Interviewer: What is the target, and where does the binder sit?

Designer: It is BolA-like protein 3 from Protostomia. A nanobody is modelled against a charged helical face and a neighbouring strand. All structures and changes in binding here are computed predictions, not measurements.

Interviewer: The target sequence is: MLRIFRSARLYLPAIARRGYCDANIDLTEGEKKIISVLKTKFPSATKVEAQDISGGCGAMYTVFVEAEEFRGQRTIKQHRMVNEALKEEIKDMHGLRITTGVPG

The starting nanobody, numbered sequentially rather than by an antibody scheme, is: QVQLQESGGGLVQAGGSLRLSCAASGFSGPIDYMGWYRQAPGKEREFVAAIESDGDLDYADSVKGRFTISRDNAKNTVYLQMNSLKPEDTAVYYCAASEDSDGGAIFYWGQGTQVTVSS

Computed backbone of the complex, before any changes:
């Protein structure tokens, strides 16, 4: 997750980026696409994160979605909702790690 | 390496039955979720049925009463019994499965098996 190999373009620590201002800074095109799709599919989302954990190859991503739609749902149902939202993007991946949260 | 292998697809007459299987291998831990999705030509992939490791079931409304999902945890295999098939059930059927990973889930998809229902 803090992989130095995220494109020589910017050599930046990924997740622990200093608690700073914008989660989209230095994102790959694949990460940006996933975040965009998730924000569209979960309009109530309070947090949406995506990270390529395959060194920029797009083979494996980790995503996190925090959204009110998940309240009262079993965790596996929450994860299933995210997986289904990304059904087109998954075709180009080997795997997708999903975590979810409820605001508040 | 995780692998999902679907089988059991084919051509069947309307009103007929077909049983799909999906064998999962390469998982390092328990498989939490197994399920089926389908994609008809020109349509988006849609949910069909799911079964969790605790036996909890979910079905799309369009297949309730006609399709039955089950799993054999010892073989890491999920089945879809499809009865009373209709031409509208024609699609590529995809197996999906998940495993737990550090408070999250990792999802995988199979390559799909074609089901064709002739009128």
């Amino acid at each position: 997750m803090l992989r130095i190999f995220r494109s020589a373009r910017l050599y930046l620590p990924a997740i622990a980026r200093r608690g700073y201002c914008d989660a989209n800074i230095d994102l790959t095109e694949g990460e940006k696409k996933i975040i965009s799709v998730l924000k569209t599919k979960f309009p109530s989302a309070t947090k949406v994160e995506a990270q390529d954990i395959s060194g920029g190859c797009g083979a494996m991503y980790t995503v996190f979605v925090e959204a009110e739609e998940f309240r009262g749902q079993r965790t596996i149902k929450q994860h299933r909702m995210v997986n289904e939202a990304l059904k087109e993007e998954i075709k180009d991946m080997h795997g997708l790690r999903i975590t979810t949260g409820v605001p508040g | 390496q995780v692998q999902l292998q679907e089988s059991g697809g084919g051509l069947v007459q309307a009103g007929g039955s077909l049983r799909l299987s999906c064998a999962a291998s390469g998982f390092s831990g328990p498989i939490d979720y197994m399920g089926w999705y389908r994609q008809a030509p020109g349509k988006e992939r849609e949910f069909v049925a799911a079964i969790e490791s605790d036996g909890d079931l979910d079905y799309a409304d369009s297949v309730k009463g006609r399709f039955t999902i089950s799993r054999d945890n010892a073989k890491n295999t999920v089945y879809l019994q499809m009865n009373s098939l209709k031409p509208e059930d024609t699609a590529v059927y995809y197996c999906a499965a998940s495993e737990d990973s550090d408070g999250g889930a990792i999802f995988y998809w199979g390559q799909g098996t074609q089901v064709t229902v002739s009128s």

What happens with threonine in place of the binder's Asp54, in CDR2?

Designer: Asp54 forms a salt bridge with target Arg74. The substitution is predicted to be tolerated, and the starting design remains the running best. Threonine only grazes Arg74, and binder Asp56 loses its bridge to target Lys77. Other CDR2 acids near Arg74 may cushion the loss.

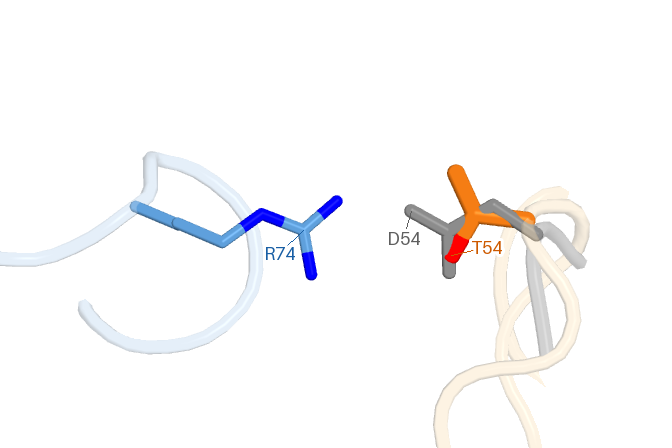
Threonine in place of Asp54 beside target Arg74, with the old side chain gray, the new one orange and target residues blue. Here and below, any dashes link polar atoms that lie close in one sampled model; a bond that most other predictions lack is treated as absent in the text.

Interviewer: And aspartate in place of Ser101, in CDR3?

Designer: Ser101 hydrogen-bonds to target Arg97, partly through backbone. The modelled interface improves, and Asp101 joins the running best. It keeps the backbone bond, rests against Arg97 and forms a salt bridge with it, so charge pairing probably explains the gain.

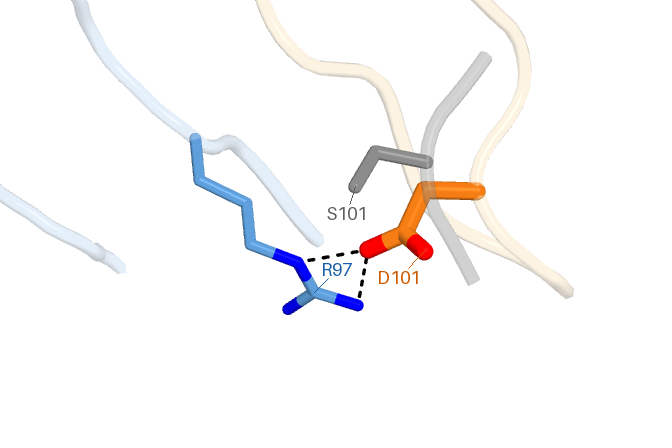
Aspartate in place of Ser101, beside target Arg97.

Interviewer: What about tyrosine in place of that Asp101?

Designer: The aspartate holds target Arg97 by charge and a backbone bond. Predicted binding is weaker, so Asp101 stays. Tyrosine lies against Arg97 and hydrogen-bonds to target Thr99, which apparently cannot repay the lost bridge and backbone bond.

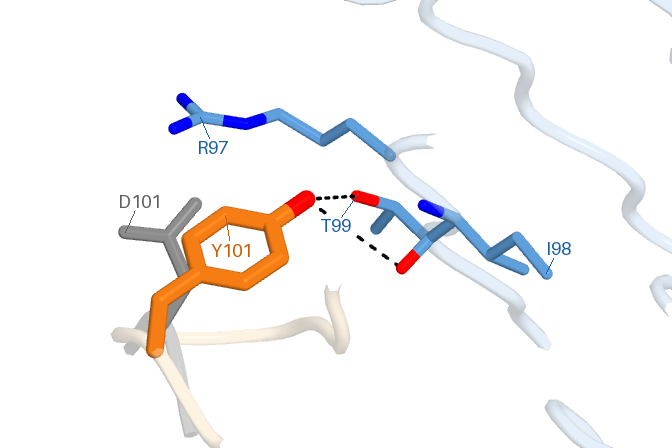
Tyrosine in place of Asp101, with target Arg97, Ile98 and Thr99.

Interviewer: Suppose CDR3 takes phenylalanine in place of Ser98 and tyrosine in place of Gly103.

Designer: Ser98 brushes target Ile76, and Gly103 brushes target His79 and Thr99. The pair is predicted to be damaging and is dropped. The variant cannot be placed reliably, so its contacts are unknown. The rings may crowd the loop, but neither can be blamed alone.

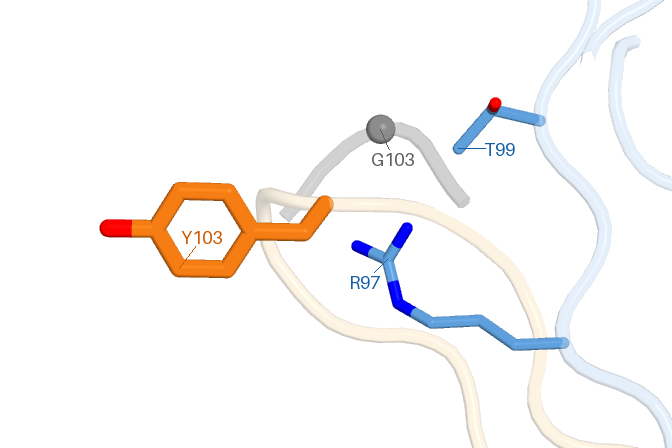
Tyrosine in place of Gly103, with the variant laid onto the earlier design's pose near target Arg97 and Thr99.

Interviewer: How does alanine in place of Gly104 fare?

Designer: This CDR3 glycine has only glancing contact with target His79, Ile98 and Thr99. The substitution is predicted to stabilize the complex and is carried forward. Alanine sits against target Arg97. Its methyl group probably adds packing, and may also restrain the loop.

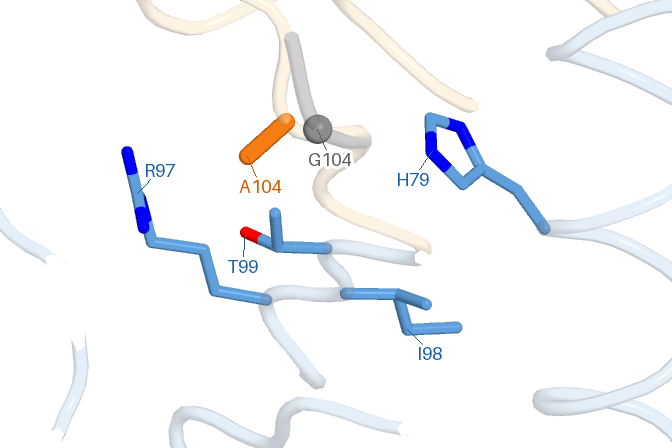
Alanine in place of Gly104, with the old binder laid onto the new pose by target His79, Arg97, Ile98 and Thr99.

Interviewer: What of asparagine in place of Asp32, with alanine in place of Ser98?

Designer: Asp32, in CDR1, has no persistent target contact, and Ser98 just reaches target Ile76. Predicted binding is stronger, and both enter the running best. Neither new residue keeps a hold on the target, so the contacts do not explain the gain or show which substitution matters.

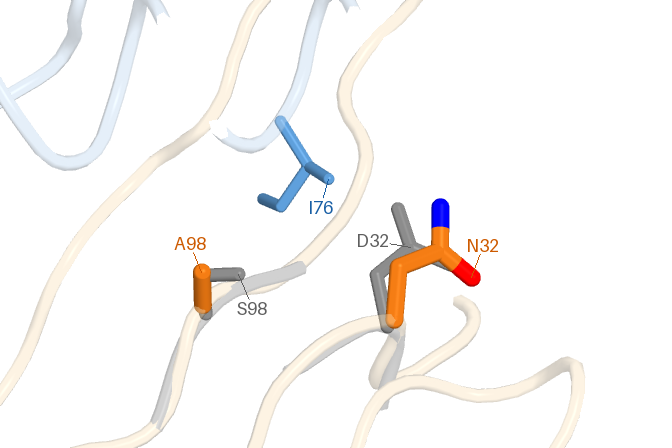
Alanine in place of Ser98 and asparagine in place of Asp32, with target Ile76.

Interviewer: And isoleucine in place of Tyr33, in CDR1?

Designer: Tyr33 lies against target Ile76 and Arg80. The modelled interface deteriorates, so tyrosine stays. Isoleucine meets the same residues, while binder Phe47, Asp56 and Asp58 gain contacts with target Glu84, Lys77 and Arg80, respectively. The contacts give no clear cause, though a flat ring may fit against arginine better than a branched chain.

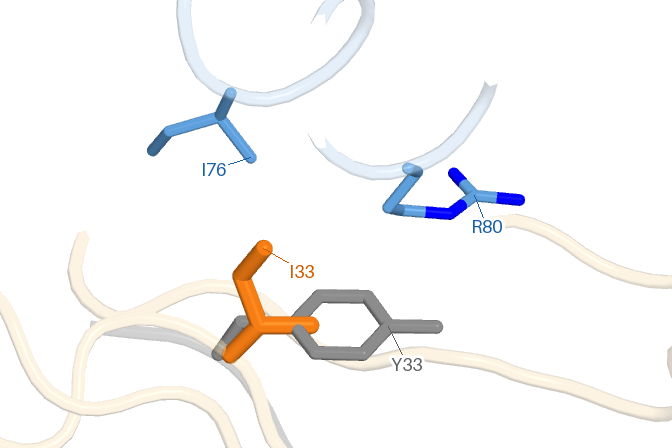
Isoleucine in place of Tyr33, with target Ile76 and Arg80.

Interviewer: The next round has tryptophan in place of Glu52 and threonine in place of Gly103. What follows?

Designer: Glu52, in CDR2, forms salt bridges with target Arg74 and Lys77 and touches Ile76. Gly103 skims target Thr75 and His79. Predicted binding is far weaker, and neither substitution is kept. Tryptophan lacks the bridges and covers target Ile76 and Arg80, which binder Tyr33 loses, while threonine makes only faint contacts. Binder Tyr37 also stops resting against target Glu84. The large ring may displace Tyr33, and new bonds to target His79 and His94 elsewhere apparently do not compensate, but the substitutions' effects cannot be separated.

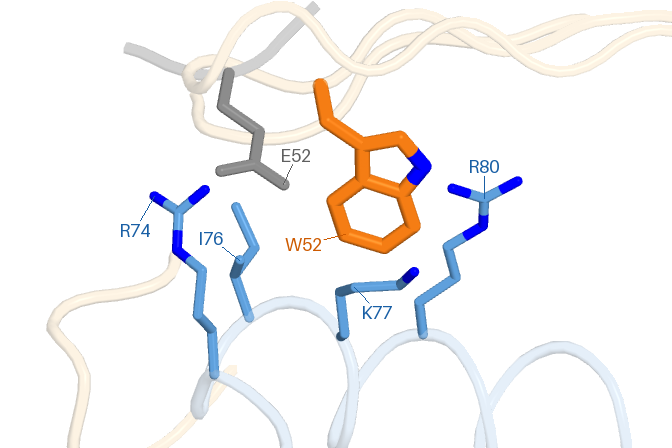
Tryptophan in place of Glu52, with target Arg74, Ile76, Lys77 and Arg80.

Interviewer: What about just glutamine in place of Glu52?

Designer: The glutamate again starts out paired with target Arg74 and Lys77. The substitution is predicted to destabilize the complex and is set aside. Glutamine still meets target Ile76 but loses the bridges, while binder Trp109 gains contact with target Asn83. With so similar a shape, the missing charge plausibly matters here, although other surroundings might make up for it.

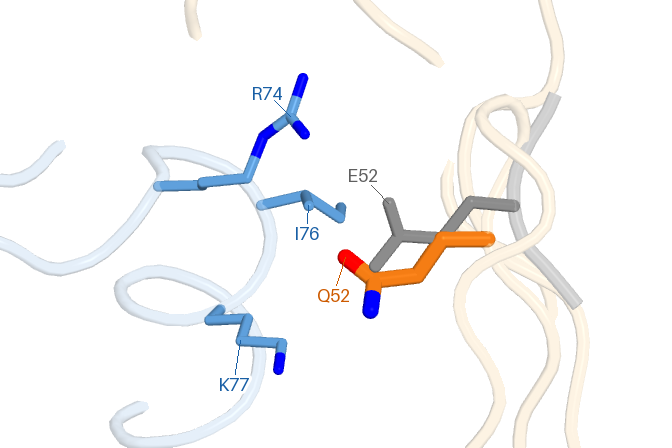
Glutamine in place of Glu52, with target Arg74, Ile76 and Lys77.

Interviewer: And serine in place of Ala105, in CDR3?

Designer: Ala105 sits against target His79 and pairs backbone to backbone with target Ile98. Serine is predicted to be advantageous and joins the running best. It preserves those contacts and adds a hydrogen bond to His79, probably because a hydroxyl supplies a polar partner with little extra bulk.

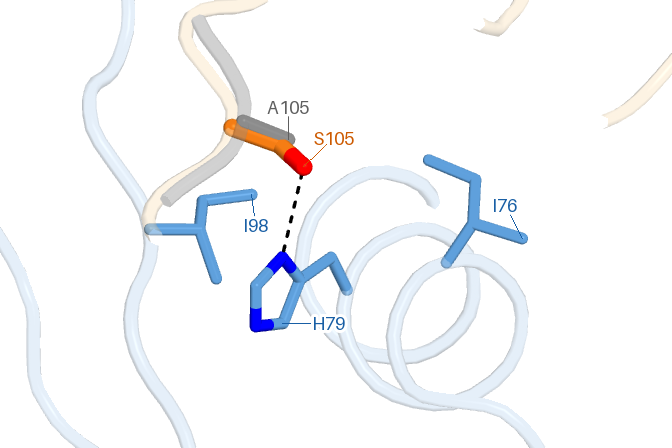
Serine in place of Ala105, with target Ile76, His79 and Ile98.

Interviewer: What comes of arginine in place of Glu52, with tyrosine in place of Phe107?

Designer: Glu52 now pairs with target Lys77. Phe107, in CDR3, nestles against target His79, Asn83 and Ile98 and bonds to the Leu96 backbone. The modelled interface deteriorates, so both are dropped. Arginine touches target Ile76 without the bridge, while tyrosine gains a hydrogen bond to His79 but loses Asn83. Binder Asp58 picks up Lys77, yet binder Tyr33 and Tyr37 lose target Arg80 and Glu84, respectively. A positive charge beside a basic patch may be unfavorable, but either substitution could be responsible.

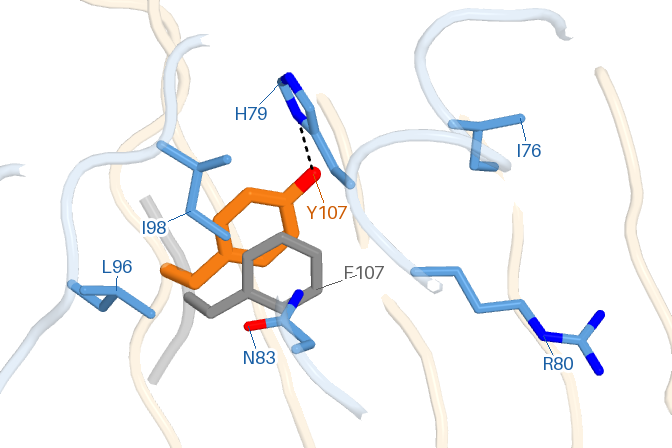
Tyrosine in place of Phe107, with target Ile76, His79, Arg80, Asn83, Leu96 and Ile98.

Interviewer: How about threonine in place of Ser28?

Designer: This CDR1 serine makes no lasting target contact. Predicted binding is essentially unchanged, and the running best keeps serine. Threonine makes none either, which is presumably why it matters so little.

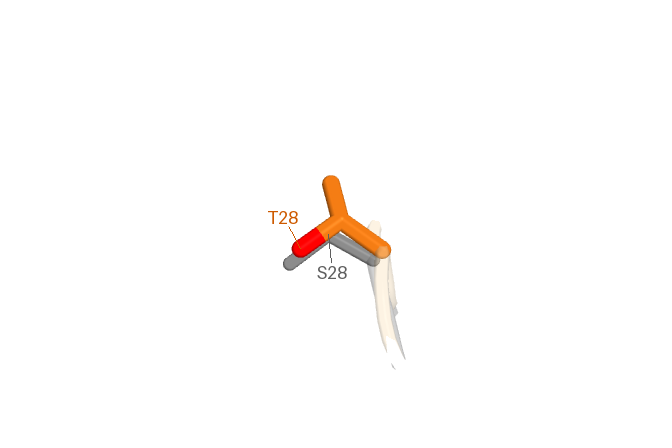
Threonine in place of Ser28, with no target residue close enough to draw.

Interviewer: And phenylalanine in place of Tyr33, with methionine in place of Glu52?

Designer: Tyr33 covers target Ile76 and Arg80, and Glu52 bridges to target Lys77. The pair is predicted to be tolerated, without replacing the running best. Phenylalanine keeps the ring's contacts, methionine only grazes Ile76, and binder Phe107 gains contact with Arg80. Packing may offset the lost bridge. In this combination, neither the hydroxyl nor the acid seems essential.

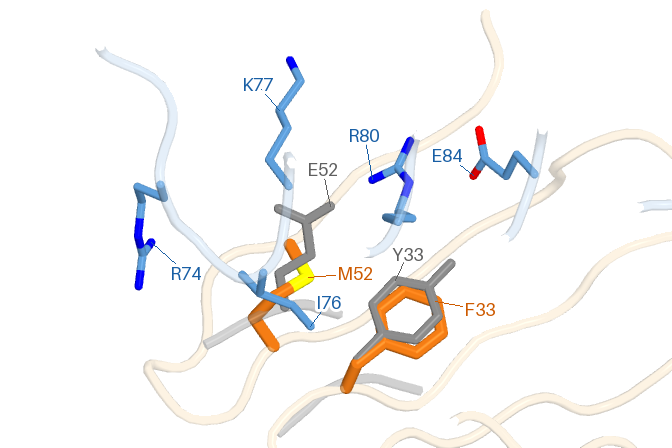
Phenylalanine in place of Tyr33 and methionine in place of Glu52, with target Arg74, Ile76, Lys77, Arg80 and Glu84.

Interviewer: What does lysine in place of Asp58 do?

Designer: Asp58, in CDR2, forms a salt bridge with target Arg80. The substitution is predicted to be severely damaging, so aspartate stays. Lysine scarcely reaches Arg80, and in the binder's framework Phe47 loses Arg80 while Glu44 loses target Lys87. Turning attraction into repulsion probably unsettles this whole side of the interface.

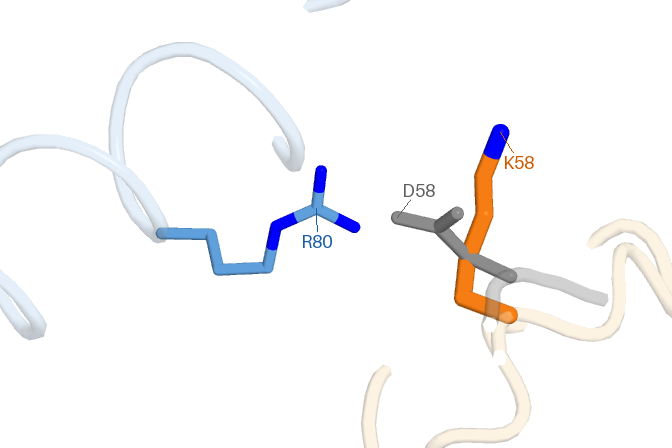
Lysine in place of Asp58, beside target Arg80.

Interviewer: What about tyrosine in place of Ser105, with leucine in place of Phe107?

Designer: Both existing residues touch target His79 and bond to the target strand's backbone, at Ile98 and Leu96 respectively. The modelled interface deteriorates sharply, and the pair is discarded. No dependable arrangement emerges from which to read contacts. Crowding at 105, losing the ring at 107, or both could be the cause.

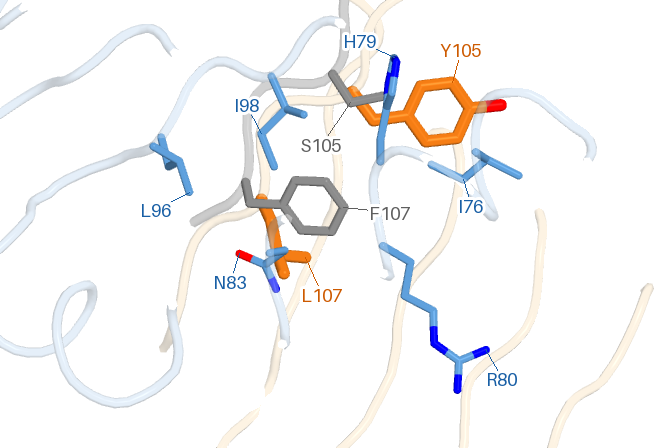
Leucine in place of Phe107 and tyrosine in place of Ser105, laid onto the earlier design's pose by target Ile76, His79, Arg80, Asn83, Leu96 and Ile98.

Interviewer: And serine in place of Gly103?

Designer: Gly103 lightly meets target Thr75 and His79. Predicted binding stays about level, and glycine remains. Serine skims those residues plus target Ile98 and Thr99, so it seems small enough to fit without adding a firm contact.

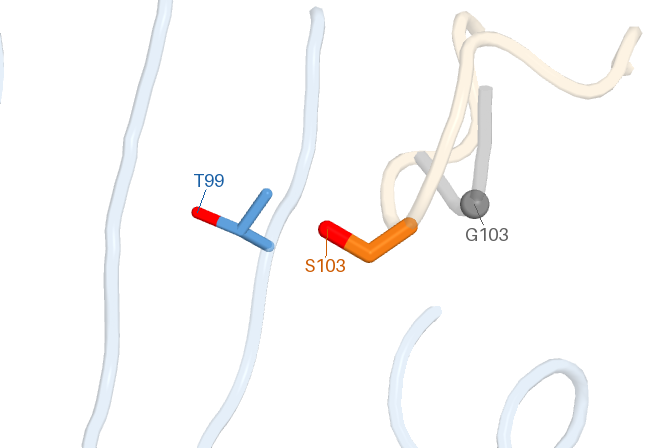
Serine in place of Gly103, beside target Thr99.

Interviewer: How does glutamine in place of Ser105 fare?

Designer: Ser105 hydrogen-bonds to target His79 and the Ile98 backbone. Glutamine is predicted to destabilize the complex greatly, so serine stays. It keeps the backbone bond and presses against target Ile76 and His79, but the hydrogen bond to His79 disappears. Binder Val2 and Tyr108 gain contacts with target His94 and Met60, respectively. Since alanine also lacks that hydrogen bond, excess length probably adds to the cost.

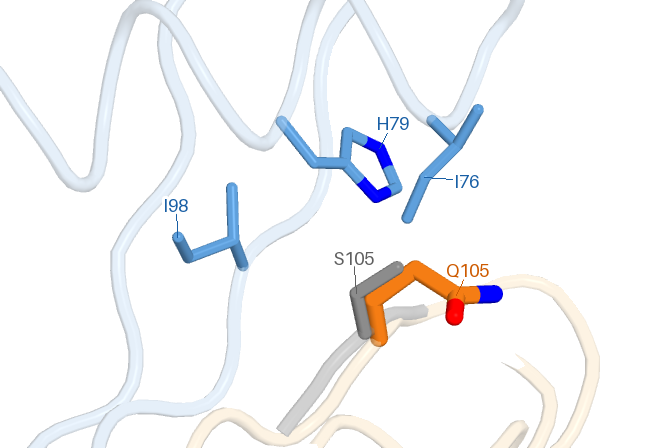
Glutamine in place of Ser105, with target Ile76, His79 and Ile98.

Interviewer: Which design is best overall?

Designer: The one carrying Asn32, Ala98, Asp101, Ala104 and Ser105. Its predicted binding is far stronger than the starting design's, and its interface is modelled with confidence.

Its sequence is: QVQLQESGGGLVQAGGSLRLSCAASGFSGPINYMGWYRQAPGKEREFVAAIESDGDLDYADSVKGRFTISRDNAKNTVYLQMNSLKPEDTAVYYCAAAEDDDGASIFYWGQGTQVTVSS

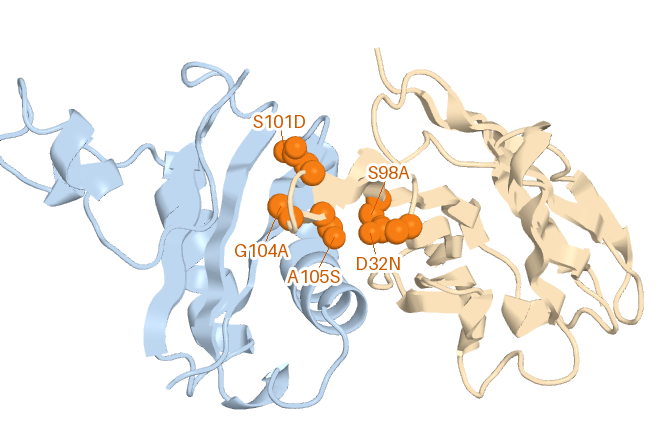
The whole final complex, with the target pale blue, the binder pale orange and side chains that differ from the start as orange spheres.

Interviewer: So what does this target want from a binder?

Designer: The predictions favor a CDR3 that pairs with the target strand through the backbone at binder positions 105 and 107. Around that pairing, they favor aspartate at 101 and alanine at 104 against target Arg97, and a small hydroxyl at 105 for target His79. Binder Phe107 covers target His79, Asn83 and Ile98, though it is never changed alone.

On the helical face, they favor an aromatic ring at binder position 33 over target Ile76 and Arg80, and an acid at 58 for Arg80. Glutamate at 52 is preferred to glutamine, although methionine is tolerated alongside Phe33, and the acid at 54 appears dispensable. The binder's framework takes part too, with Tyr37, Glu44, Phe47 and Trp109 meeting target Glu84, Lys87, Arg80 and Ile90, respectively.

The predictions argue against a positive charge at 58, tyrosine at 101 and long side chains at 105. Less certainly, because the evidence comes from paired substitutions, they also disfavor arginine or tryptophan at 52 and large rings at 98 and 103.